Side-chain swaps in a minibinder against 7,8-dihydroneopterin aldolase

The target was 7,8-dihydroneopterin aldolase, an enzyme of folate biosynthesis, from the Terrabacteria group. Its site combined a short helical stretch and neighbouring strand and loop residues with a proline-rich loop.

Target sequence: MQERDAIHLRGLKFHGYHGVMSEEKVLGQQFIVDVDLYRDLKKPGSSDQVADTINYAEVYQLIKTIVTGEPFHLLERLAEEIAGEILNGFSCEAIRVEVHKPQAPIPGIFEDASVEIWREK

Starting binder, 82 residues: GKKVSVKSLFEKDYKVGKSKTYKRLKEKSKGDVPVDELRKILKELVEDAKKIKEDAGGEVTEEFIQLSEVTNKLLKILLANQ

Predicted complex (target, then binder):
Amino acid sequence: MQERDAIHLRGLKFHGYHGVMSEEKVLGQQFIVDVDLYRDLKKPGSSDQVADTINYAEVYQLIKTIVTGEPFHLLERLAEEIAGEILNGFSCEAIRVEVHKPQAPIPGIFEDASVEIWREK
Amino acid sequence: GKKVSVKSLFEKDYKVGKSKTYKRLKEKSKGDVPVDELRKILKELVEDAKKIKEDAGGEVTEEFIQLSEVTNKLLKILLANQ
Repeated sequence: MQERDAIHLRGLKFHGYHGVMSEEKVLGQQFIVDVDLYRDLKKPGSSDQVADTINYAEVYQLIKTIVTGEPFHLLERLAEEIAGEILNGFSCEAIRVEVHKPQAPIPGIFEDASVEIWREK
Repeated sequence: GKKVSVKSLFEKDYKVGKSKTYKRLKEKSKGDVPVDELRKILKELVEDAKKIKEDAGGEVTEEFIQLSEVTNKLLKILLANQ
């Protein structure tokens, strides 16, 4: 595994309506988002300037807007939207996005269900 | 017909005061419940959730979230016992 500088936002919790079942579209459920934003952090680490880094609050707000906004059918599609918007809107060279759907209507006993994607500019 | 346990739904204490259907399900959970009855209860819980959200002006309140959570768990049980 190669070591890469990253900014982590983990455990972002929202109520959303993503899914294909009618019950999901009415009830919604919790979605949990983790993102790892990859970029060289040497400059902000030495300059101590906010302008040299990625604004964590703006990333959070963008994710919130996407997850609580128009519903998608698939977790894969939701994850793609998050990754694409962040790569387009911030100085992030690569991103890992994981979207958790712990209450997914899958028959069985489990702690979590999630989709993880990796994307680069 | 087929009866199943829904005791697992009540391992967590949900604060859902506005749903009489939730209270009725909790009482019935002391024993196994017919699947056909649980399907009717699921539909009623969904309608209760709609009303809670409508009465809150469309706002996603804590009570709505908790009712939705327990209702989603019931849905999972029913999917497993088709």

The binder's second and third helices and their connecting loop faced target H15, Y17, V26 and L27, while the far end of helix 3 lay against target P105 and P107. All structures and effects on binding came from computation rather than experiment. Each mutant was built on and compared with the working design, meaning the best binder up to that point.

Mutant 1. L75M replaced a helix 3 leucine that rested against target M21, E23 and P105. The variant was predicted to bind about as well as the starting binder, which remained the working design. Methionine kept only the contact with target E23, so the other two may have contributed little here.

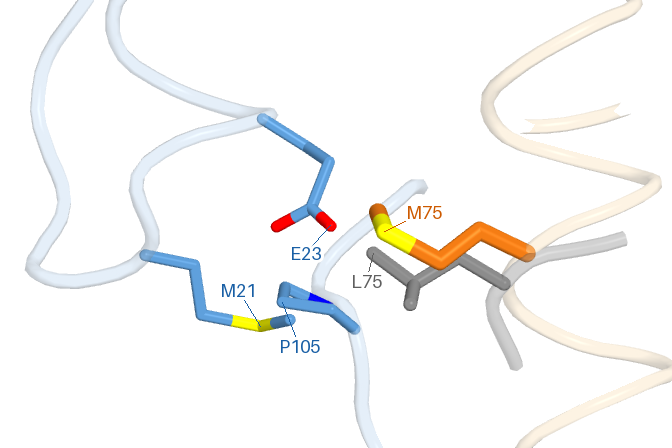
L75M near target M21, E23 and P105, with the old side chain gray, the new one orange and target residues blue. Each close-up shows one of several predicted models, with close polar atoms joined by dashes; only those that persist from model to model count as bonds in the text.

Mutant 2. K76R changed a helix 3 lysine that lay against target P105 and F110. Adding it was expected to tighten binding, and the swap was kept. Arginine still met target F110 and formed hydrogen bonds to the backbone of target P102 and A104, while binder N72 gained one to target Q103. The guanidinium group, with its several donors, probably bridged the loop's carbonyls better than lysine's single amine could.

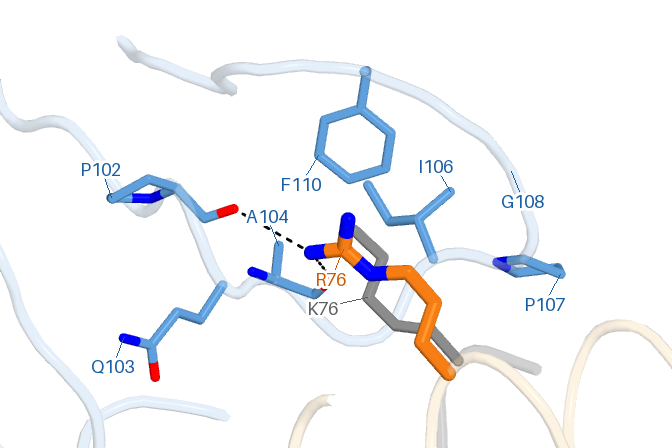
K76R with target P102, Q103, A104 and F110.

Mutant 3. L42F+V60E altered a helix 2 leucine that grazed target E23 and a loop valine that touched target H15. Predicted binding afterwards was stronger, and both swaps were carried forward. Phenylalanine settled against target E23, and glutamate lay against target Y17 and hydrogen-bonded to it. The ring's longer reach, the new polar bond or both could have supplied the gain.

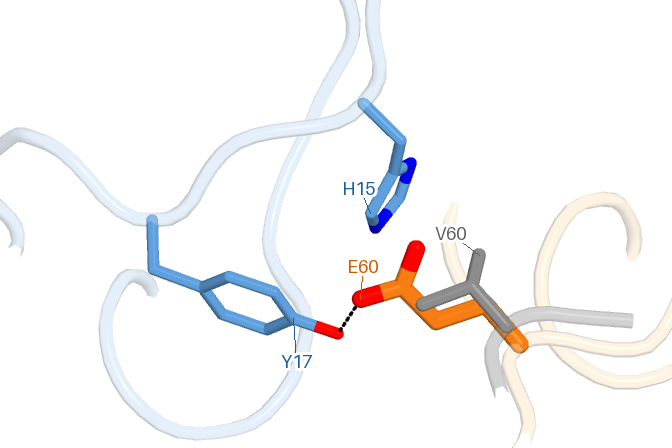
V60E beside target H15 and Y17.

Mutant 4. E69D shortened a helix 3 glutamate that only brushed target Q103. With it installed, the binder was modelled as roughly equivalent, and the working design stood. Aspartate hydrogen-bonded to target Q103 through both backbone and side chain. Binder N72 and R76 now leaned on that glutamine, but N72 lost its hydrogen bond to it, so the gains and the loss may have cancelled.

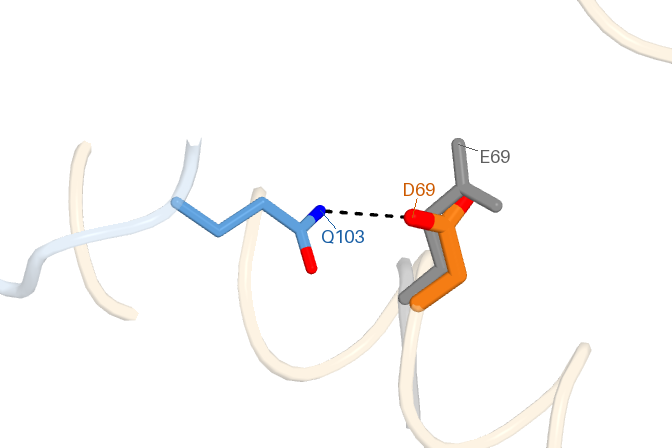
E69D next to target Q103.

Mutant 5. E60M+L75I replaced the loop glutamate bonded to target Y17 and the leucine that by now touched only target P105. According to the model, the pair greatly lowered affinity, and it was discarded. Methionine contacted target H15 and Y17 without a hydrogen bond, and isoleucine stayed on target P105. Binder F64 and A80 left target H15 and P107, respectively. Either the missing bond or a β-branched residue within the helix could have been costly.

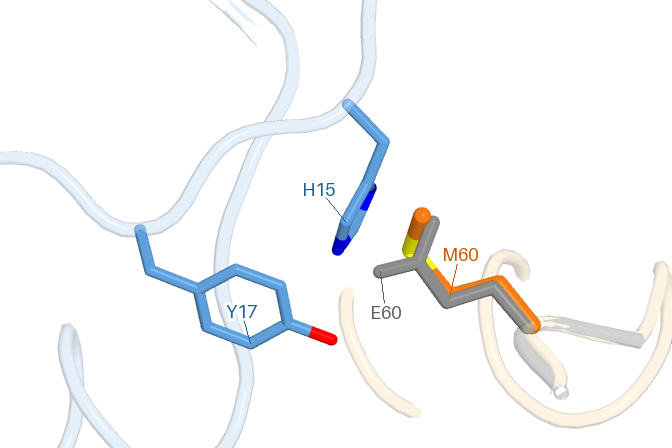
E60M with target H15 and Y17.

Mutant 6. L75M+A80S changed two helix 3 residues, the leucine on target P105 and the alanine on target P107. The result was a tighter predicted binder and became the working design. Methionine reached target E23 and P105, while serine kept the alanine's contact and hydrogen-bonded to the backbone of target G108. Around target Q103, binder E69 gained a backbone hydrogen bond, R76 gained a contact, and N72 traded its hydrogen bond for packing. Because L75M alone had been neutral, the serine hydroxyl was the likelier contributor, although that earlier comparison used a different background.

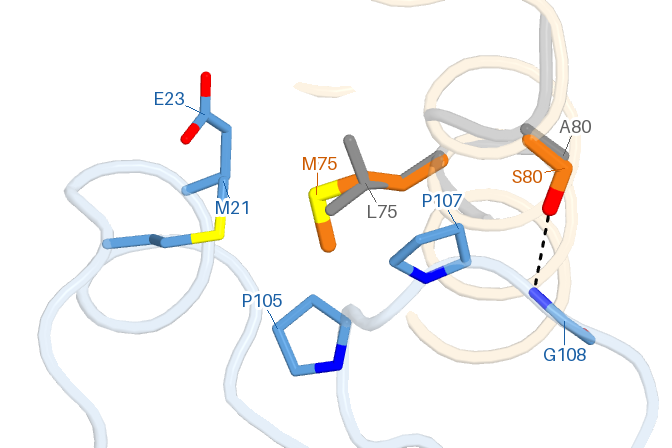
L75M+A80S with target E23, P105, P107 and G108.

Mutant 7. N72D put a charge on a helix 3 asparagine that hydrogen-bonded to the backbone of target G28 and touched target Q103. The variant was predicted to bind far worse and was dropped. Aspartate lost both interactions and rested on target L27, while binder K73 met target Q103. An amide can donate a hydrogen bond to a backbone carbonyl and a carboxylate cannot, which probably explained the penalty for so similar a shape.

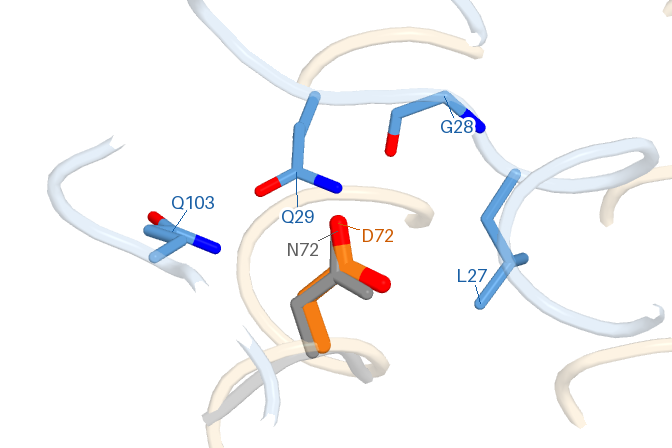
N72D among target L27, G28, Q29 and Q103.

Mutant 8. E60D shortened the loop glutamate, which now touched target H15 and Y17 and hydrogen-bonded to the tyrosine. The swap was expected to make little difference to binding and was not adopted. Aspartate kept its hold on target Y17 but left H15, and binder F64 shifted from that histidine to the tyrosine. An acidic acceptor for target Y17 seemed to matter more than side-chain length.

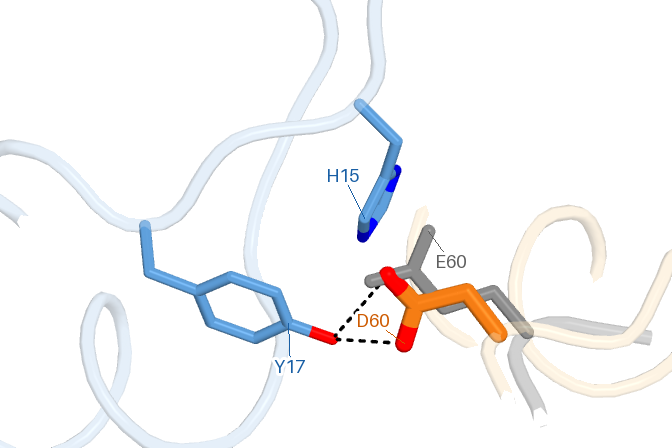
E60D near target H15 and Y17.

Mutant 9. V46H+K73T replaced a helix 2 valine seated on target V26 and L27 and a helix 3 lysine that scarcely reached target Q103. Computed binding afterwards was much weaker, and neither swap was kept. Histidine retained the valine's partners, and threonine hydrogen-bonded to target Q103. Despite small gains elsewhere, binder S68 lost both its hydrogen bond and its packing with target L27, and binder M75 left target P105. A larger, polar ring on a hydrophobic patch may have displaced helix 3, but the two swaps were not separated.

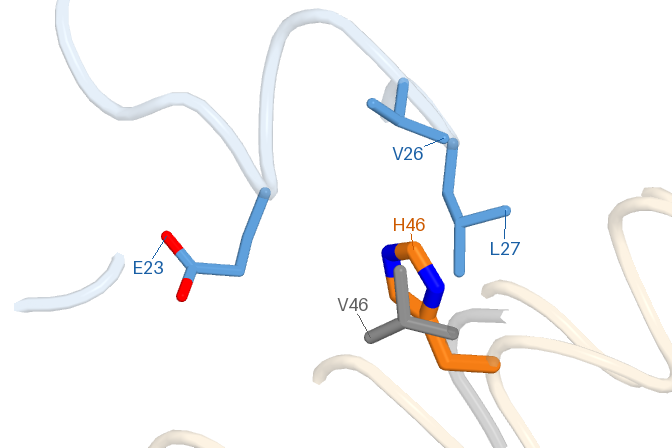
V46H with target E23, V26 and L27.

Mutant 10. S68V+V70L changed a helix 3 serine that touched target L27 and bonded to its backbone, along with a valine lacking any steady target contact. With both installed, the binder was predicted to be inferior and was set aside. Binder V68 met target H15 and L27 without the hydrogen bond, and binder L70 stayed off the interface. Binder V46 and F64 lost contact with target V26 and L27, respectively. Removing the hydroxyl was a plausible cause, though an indirect effect of V70L could not be excluded.

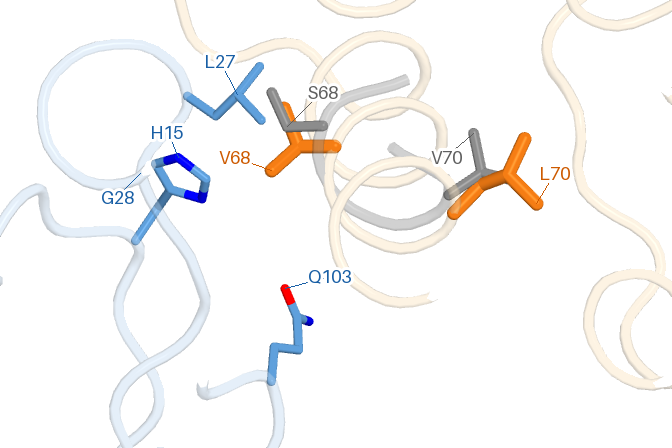
S68V+V70L with target H15, L27, G28 and Q103.

Mutant 11. I65L+R76Y replaced a helix 3 isoleucine that skimmed target H15 and the arginine that now bonded to the backbone of target P102, A104 and F110. The model indicated a large fall in affinity, so the working design was unchanged. Leucine sat more closely on target H15, but tyrosine made only glancing contacts along the proline-rich loop. Binder F64 and S80 also slipped off target H15 and P107, respectively. Loss of arginine's hydrogen bonds was the likeliest reason, although I65L may have contributed.

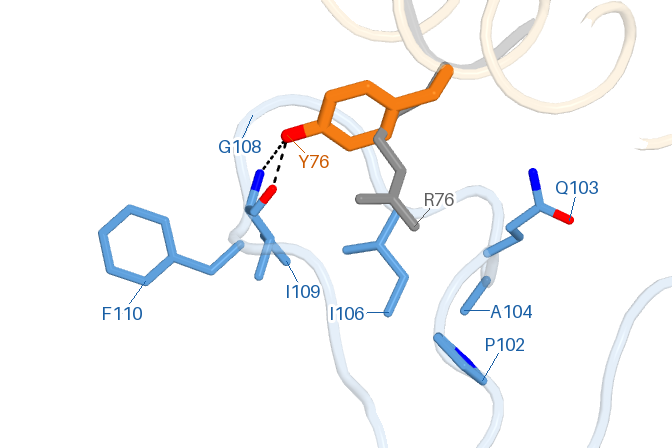
R76Y beside target P102, A104, I106, G108 and F110.

Mutant 12. L79K replaced a helix 3 leucine lying across target P105 and P107. The resulting binder was predicted to be looser than the working design and was not retained. Lysine touched both prolines and also reached target M21, but binder E69, N72 and R76 each lost an interaction with target Q103. A charged amine probably suited this nonpolar patch poorly, despite its longer reach.

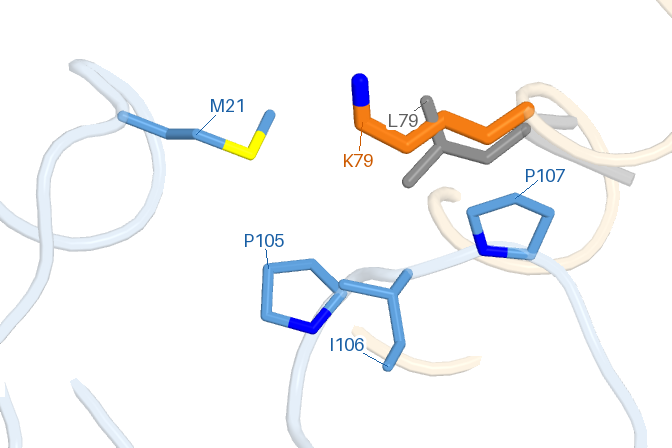
L79K with target M21, P105, I106 and P107.

Mutant 13. K53A+L79V trimmed a helix 2 lysine hydrogen-bonded to target Y17 and the leucine spanning target P105 and P107. Modelled binding afterwards was weaker, and the pair was discarded. Alanine made no lasting contact, and valine reached only target P107. Binder F64 and S80 no longer rested on target H15 and P107, respectively. Both new side chains appeared too short to do the old jobs, and either could have accounted for the decline.

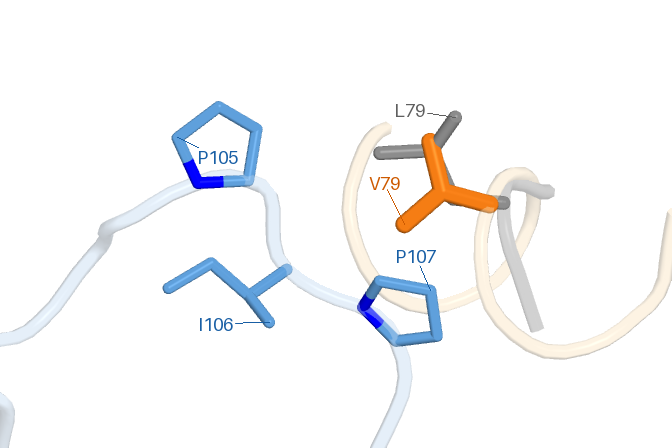
L79V near target P105, I106 and P107.

Mutant 14. R76E+S80A reversed the charge of the arginine bonded to the backbone of target P102, A104 and F110, and reverted the serine bonded to target G108. Adding these swaps was expected to weaken binding, so neither was carried forward. Glutamate merely grazed target Q103, and alanine hardly met target P107 and G108. Neither side chain could donate a hydrogen bond, which probably left the target loop poorly held.

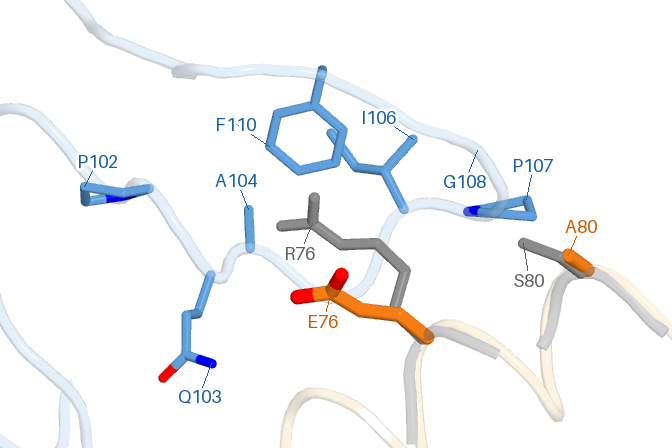
R76E+S80A with target P102, Q103, A104, P107, G108 and F110.

Mutant 15. K50V+L79W changed a helix 2 lysine resting on target V26 and the leucine on target P105 and P107. With them in place, the binder was predicted to be far inferior and was rejected. Valine only brushed target V26, while tryptophan met target M21 and P107 but not P105. Binder V46 also left target V26, and binder E69 and N72 lost interactions with target Q103. The indole may have been too bulky, or the valine too short to replace lysine's aliphatic stem.

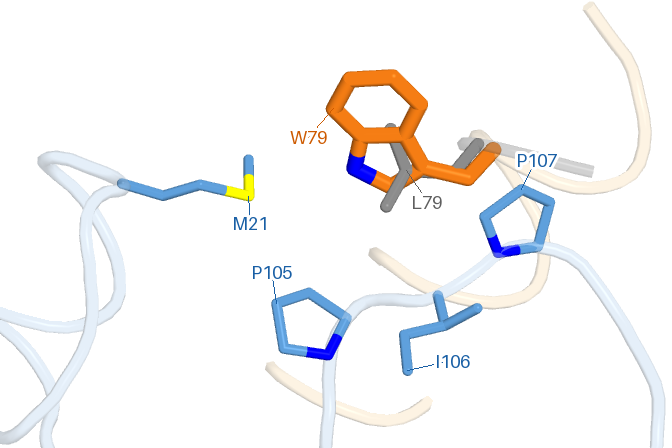
L79W beside target M21, P105, I106 and P107.

Mutant 16. F42W+N72M replaced the phenylalanine on target E23 and the asparagine that bonded to target G28 and touched target Q103. In the model, the pair lowered affinity, and it was not kept. Tryptophan stayed on target E23, whereas methionine lay on target L27 and P105 with no hydrogen bond. Binder V46 and F64 left target V26 and H15, respectively. As with N72D, losing the amide donor was a likely cause, though F42W was not tested alone.

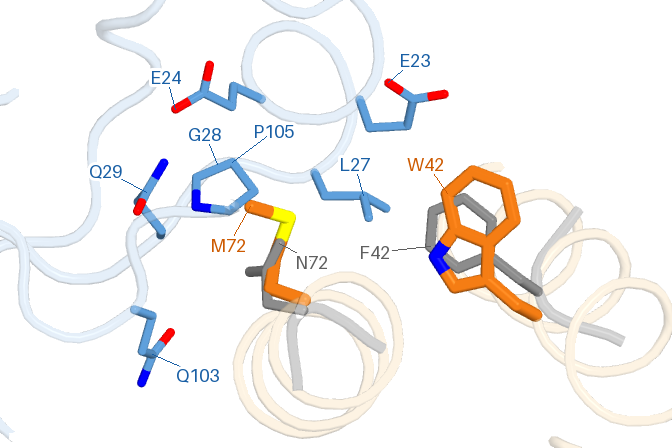
F42W+N72M with target E23, L27, G28, Q103 and P105.

The best design overall was mutant 6, which carried L42F+V60E+L75M+R76 in place of lysine (K76R)+A80S. It was predicted to bind far better than the starting binder, and its interface was modelled with confidence.

Final binder sequence: GKKVSVKSLFEKDYKVGKSKTYKRLKEKSKGDVPVDELRKIFKELVEDAKKIKEDAGGEETEEFIQLSEVTNKLMRILLSNQ

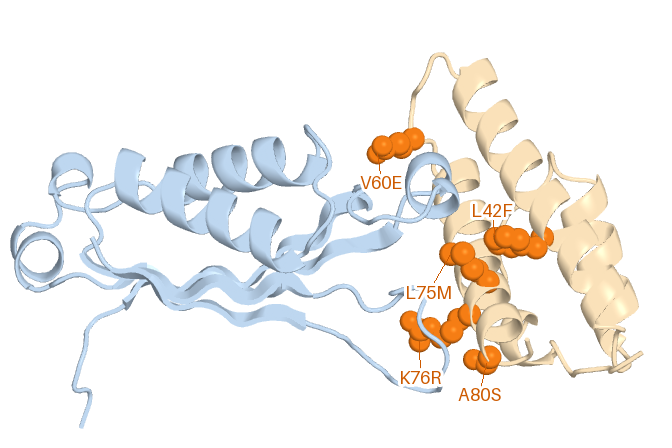
The final complex, with the target pale blue, the binder pale orange and side chains that differ from the start as orange spheres.

The predictions favored a binder that offered hydrogen-bond donors to the target's backbone along helix 3. The clearest cases were arginine at binder position 76, facing target P102, A104 and F110, and asparagine at binder position 72, facing target G28, each supported by a single swap. Paired swaps also pointed to serines at binder positions 68 and 80, bonded to target L27 and G108. At target Y17, the favored arrangement was an acid of either length at binder position 60, with less direct support for lysine at 53.

Around these bonds, the predictions favored moderately sized nonpolar contacts: binder L79 across the target's P105 and P107, and binder V46, F64, T71 and the stem of K50 around target V26 and L27. Binder position 75 accepted leucine or methionine, and phenylalanine at 42 was part of a favorable pair. The changes to avoid were acids or nonpolar groups in place of the backbone-binding donors, and lysine at binder position 79. Tyrosine at binder position 76, histidine at 46, and valine or tryptophan at 79 were also suspect, although seen only in pairs. Extra hydrogen bonds to target Q103 brought no reliable predicted gain.